Side-chain swaps in a minibinder against an AraC effector-binding domain

The target is an AraC effector-binding domain-containing protein from Hyphomicrobiales, possibly one domain of it, with the sequence: MLTLPRIVERQATHYAAVAAEVRIPFGDAIGPRMDAAAGYLDGAGVKDFGPALFKYDVIDMPRLEMQFGFVTPAPVAGNDSVKPGVLPAGKYVTVTYVGPYEDLEQATAVVIGWARLVGVEWDSTGGPDGERFASRFEIYNNGPMDEPDPNKFETEIWIKAKG

The starting design is a helical minibinder of 86 residues: GEEEIVDKMVEYLKNKDFDELLDYMEELLEEYGIENKEVINLVKEAKKEKSTDMIIVAIAALFVAYEEKGGNIPVKDAQKLVKVAQ

The site centres on a target helix that includes D103, Q106, A107, V110, W114, R116 and L117. Nearby are the target's N-terminal loop, M1 to P5, and Y97 on a strand. All structures and outcomes here are computed, and experiments might show something different. Each trial is compared with the baseline, the best design so far, and every swap is in the binder.

Trial 1 is A61Y, in helix 4. The starting design has no reliable placement on the target, so A61 has no known partners. Computed binding goes down. The tyrosine variant is no more settled, leaving no contacts to explain the loss.

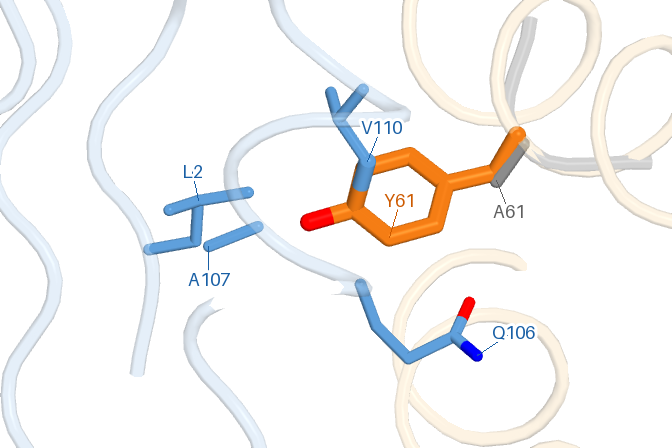
Binder swap A61Y near target L2, Q106, A107 and V110, with the old side chain gray, the new one orange and target residues blue. Dashes in these pictures mark polar contacts in a single prediction; the text counts only contacts that most of the models share.

Trial 2, A78I, enlarges an alanine in helix 5 whose contacts are likewise undefined. It comes out behind in the prediction, and the binder's position remains uncertain.

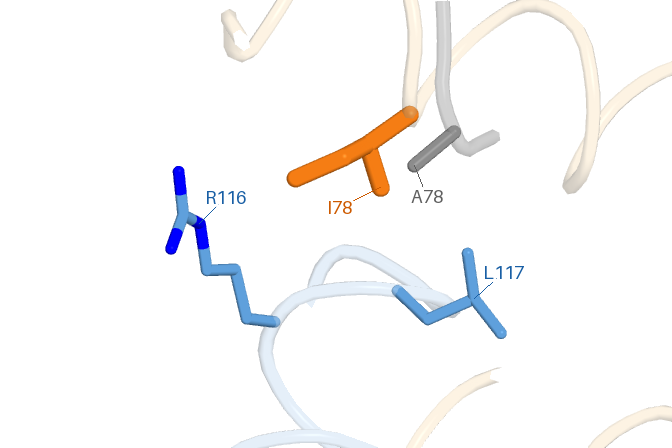
Binder swap A78I with target R116 and L117.

Trial 3 is L42Y in helix 3, where the leucine has no dependable contacts. Predicted binding is about the same. The tyrosine does rest against target L2 and V110, but this brings no clear advantage, and the baseline stays.

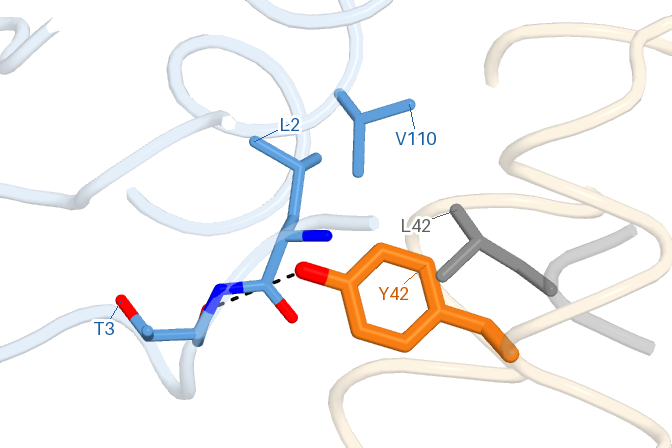
Binder swap L42Y with target L2, T3 and V110.

Trial 4, Q79W, replaces a helix 5 glutamine with no established partner. The modelled interaction gets weaker. Even with a large aromatic surface on offer, the binder finds no definite place to sit.

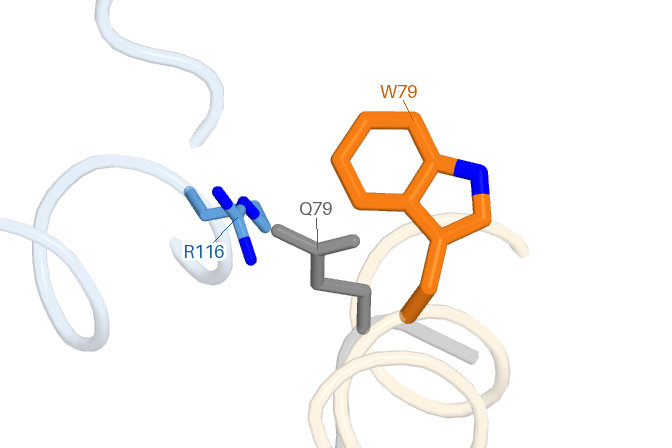
Binder swap Q79W with target R116, the old binder superposed on the new pose.

Trial 5 combines N36G+Q79P, in a loop and helix 5 respectively, and neither original residue has defined contacts. The pair is expected to hurt. The pose is still unresolved. Glycine loosens a backbone and proline can disrupt a helix, but the two effects cannot be separated here.

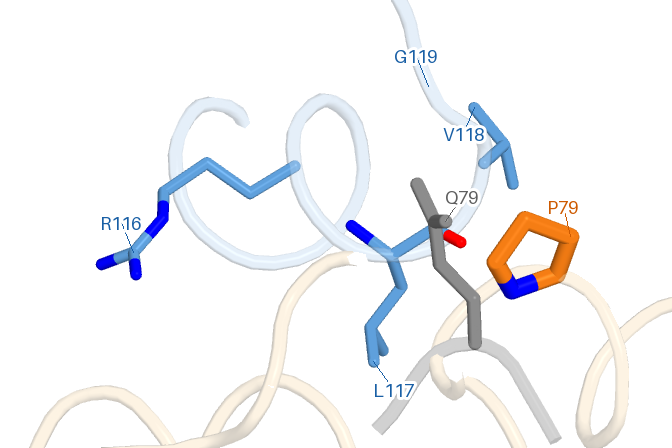
Binder swap Q79P with target R116, L117, V118 and G119.

Trial 6 is V57L, at a helix 4 valine that also lacks assigned partners. Computed binding goes up sharply. The binder now takes a well-defined position, with L57 against target L4, P5 and W114. Leucine reaches farther than valine and suits a helix better, so it probably anchors the binder where the target's N-terminal loop meets its helix. V57L enters the baseline.

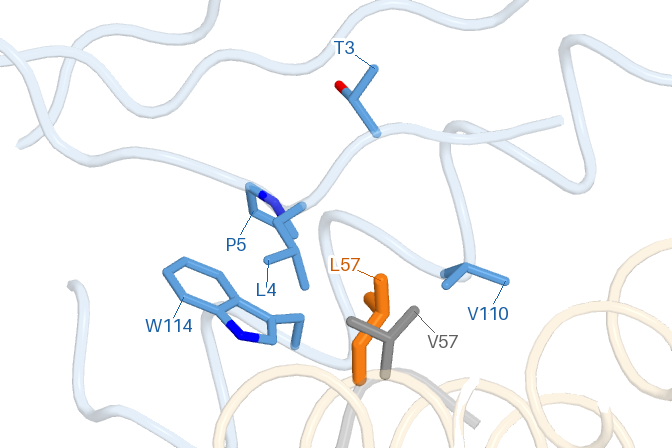
Binder swap V57L with target T3, L4, P5, V110 and W114.

Trial 7, V82W, changes a helix 5 valine that lies against target L117 and V118. Predicted binding is weaker. The tryptophan keeps both partners and hydrogen-bonds to the backbone of V118, while binder I56 gains contact with L117 and binder Q79 loses it. The bulky ring may shift the surrounding packing at a cost the new bond does not repay.

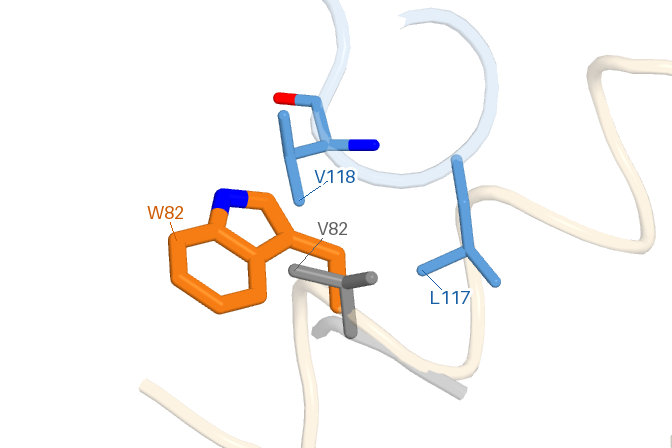
Binder swap V82W with target L117 and V118.

Trial 8 is I73E, at a loop residue that only grazes target R116. The variant comes out far behind in the prediction. The binder loses its defined pose, although a glutamate near an arginine might seem attractive. So slight a contact cannot explain this; the isoleucine may instead support the binder's own fold.

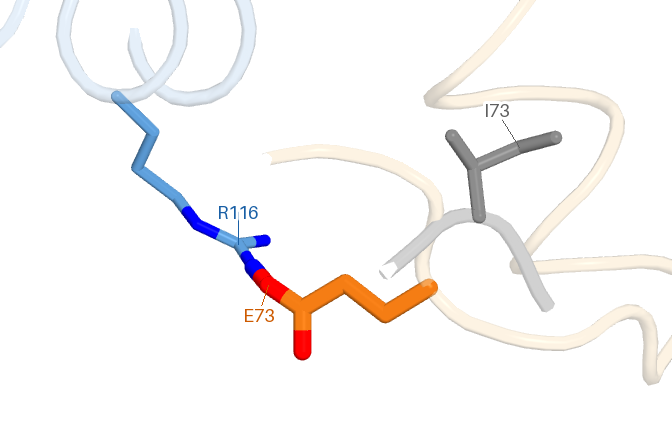
Binder swap I73E with target R116.

Trial 9, A61Q, alters the helix 4 alanine that now sits against target V110. Computed binding drops steeply, and the placement again becomes unreliable. Tyrosine also fared poorly here, though in an unsettled design. Both results suggest that the helices approach too closely for a large side chain.

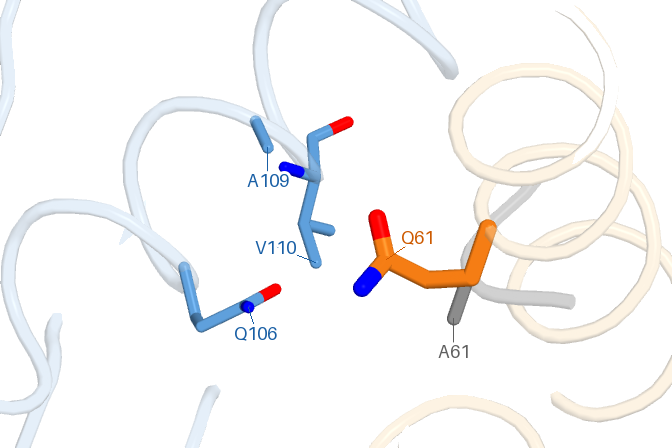
Binder swap A61Q with target Q106, A109 and V110.

Trial 10 repeats A78I on the present baseline, where the alanine just brushes target L117. The modelled interaction gets much weaker. The isoleucine contacts target R116 and L117, and binder I56, I59 and L81 also reach L117. Binder Q79, however, loses both its hydrogen bond to the R116 backbone and its contact with L117. The added bulk seems to trade a good arrangement for a poorer one, despite the extra nonpolar contact.

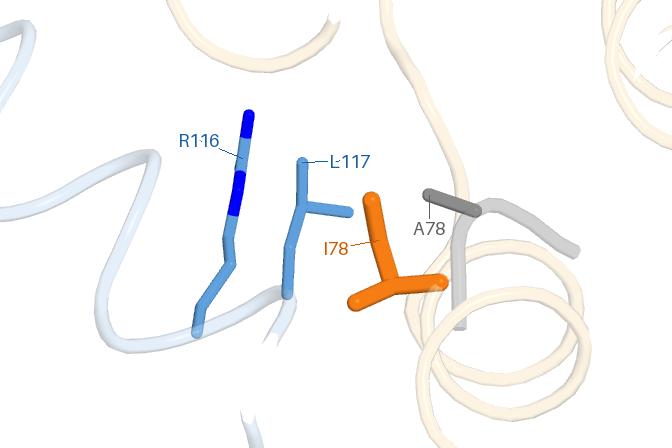
Binder swap A78I with target R116 and L117.

Trial 11 is E38I in helix 3, where the glutamate makes only glancing contact with target M1, L2 and Y97. Predicted binding is much stronger. The isoleucine nestles against target Y97, D103, Q106 and A107. Elsewhere, binder E68 gains a hydrogen bond to Q106, and binder F63 leaves L117. The likely benefit is twofold: a nonpolar side chain covers this patch, and a negative charge is removed from beside D103. E38I is carried forward.

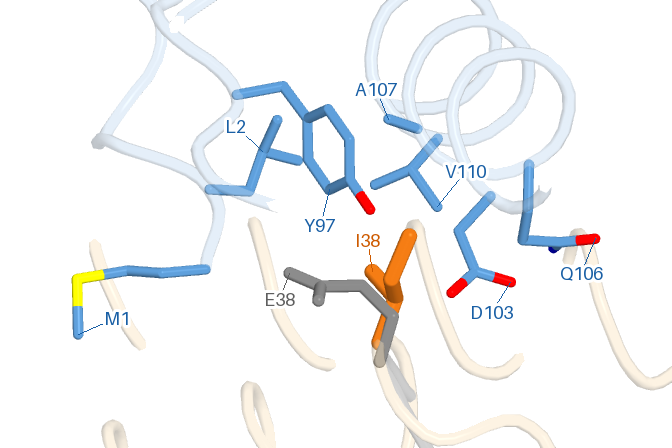
Binder swap E38I with target M1, L2, Y97, D103, Q106, A107 and V110.

Trial 12 pairs E45R+D77Y, in helices 3 and 5, at positions with no persistent target contact. It comes out ahead in the prediction. R45 hydrogen-bonds to the backbone of target L2, while Y77 makes no lasting contact. Arginine is long and can donate hydrogen bonds, which suits an exposed loop backbone, but neither swap is tried alone and the gain belongs to the pair. Both join the baseline.

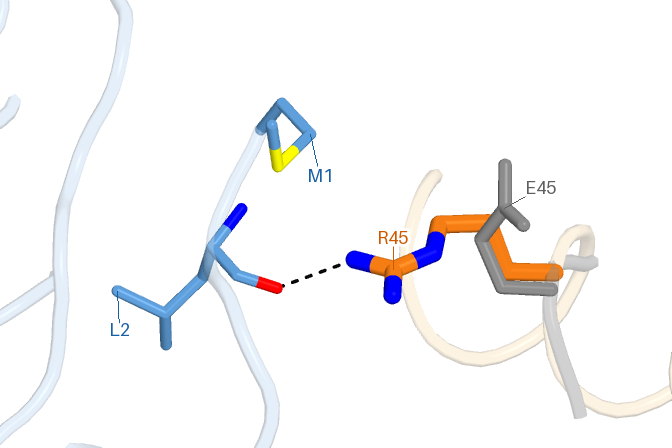
Binder swap E45R with target M1 and L2.

Trial 13, E67P, replaces a helix 4 glutamate that forms a salt bridge with target R116. The swap is expected to hurt badly. Proline has no stable target contact, and binder E68 loses its bond to Q106, although binder I38 picks up firmer contact with Y97. The loss may reflect the missing charge pair, distortion of the main binding helix by proline, or both.

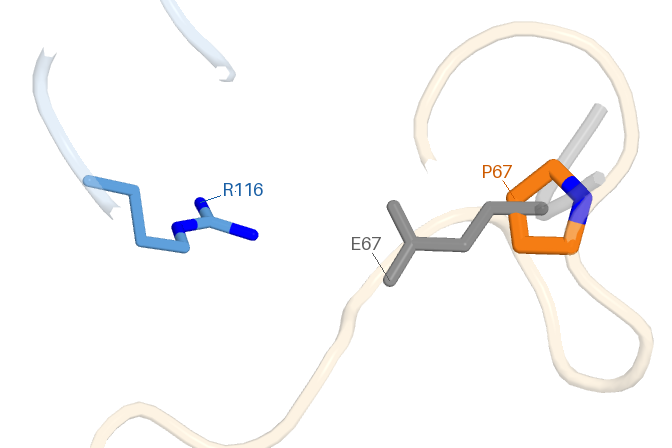
Binder swap E67P with target R116.

Trial 14 is K37N+E68Y. K37, in helix 3, forms a salt bridge with target D103, and E68, in helix 4, hydrogen-bonds to target Q106. Computed binding is essentially unchanged. Neither new residue keeps a regular hold on the target, so these polar links may contribute little, perhaps because water competes for them. The baseline is retained.

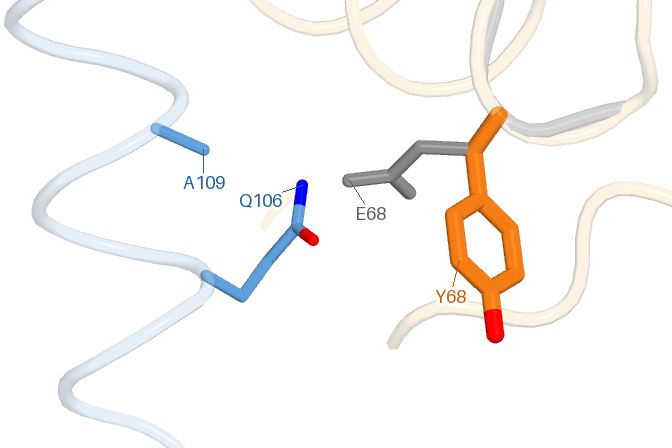
Binder swap E68Y with target Q106 and A109.

Trial 15, K37R+E68Q, makes more conservative changes to the same partners of target D103 and Q106. The modelled interaction holds about level. R37 forms salt bridges with both E102 and D103 and lies against the latter, while Q68 preserves the bond to Q106. Adding polar contacts here thus does as little as removing them, and the swaps are not kept.

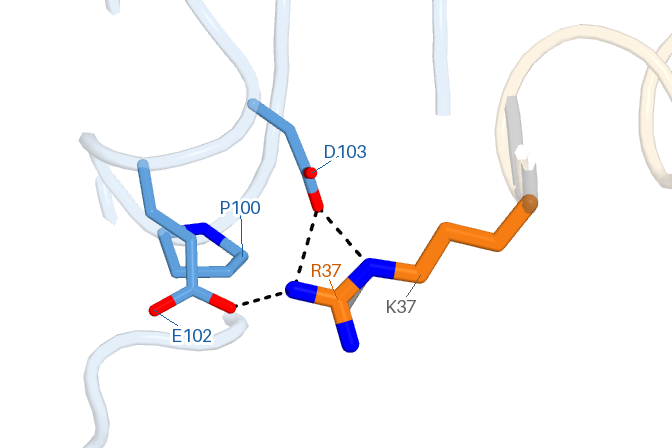
Binder swap K37R with target P100, E102 and D103.

The best design overall is V57L+E38I+E45R+D77Y, with a confidently modelled interface and predicted binding far stronger than at the start. Its sequence is: GEEEIVDKMVEYLKNKDFDELLDYMEELLEEYGIENKIVINLVKRAKKEKSTDMIILAIAALFVAYEEKGGNIPVKYAQKLVKVAQ

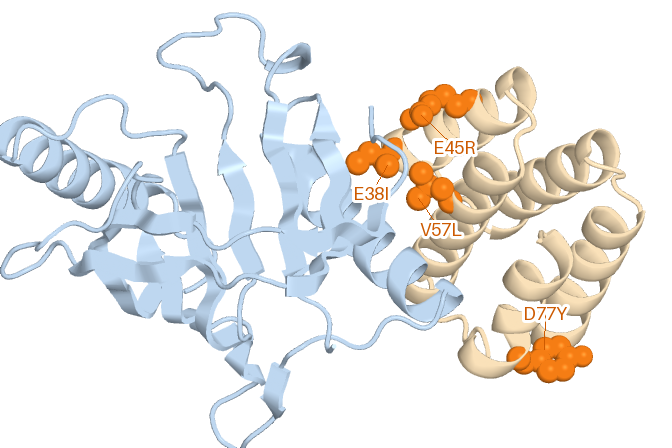
The whole final complex, with the target pale blue, the binder pale orange and side chains that differ from the start as orange spheres.

For this target, the predictions favor two medium-sized nonpolar anchors: leucine at binder position 57, against target L4, P5 and W114, and isoleucine at 38, against target D103, Q106 and A107. Between them, binder A60 and A61 meet target W114 and V110 at close range. Compact side chains are preferred at 61, and also at 78 and 82 near target L117, where every enlargement tried weakens computed binding.

Around this nonpolar centre, the predictions favor keeping binder E67 paired with target R116, binder Q79 bonded to that residue's backbone, and isoleucine at binder position 73. R45, which reaches the backbone of target L2, is supported only in combination with Y77. Binder positions 37 and 68 appear tolerant of change. The features to avoid are a negative charge at 38 or 73, proline in the contacting helices, and extra bulk where the two surfaces already meet.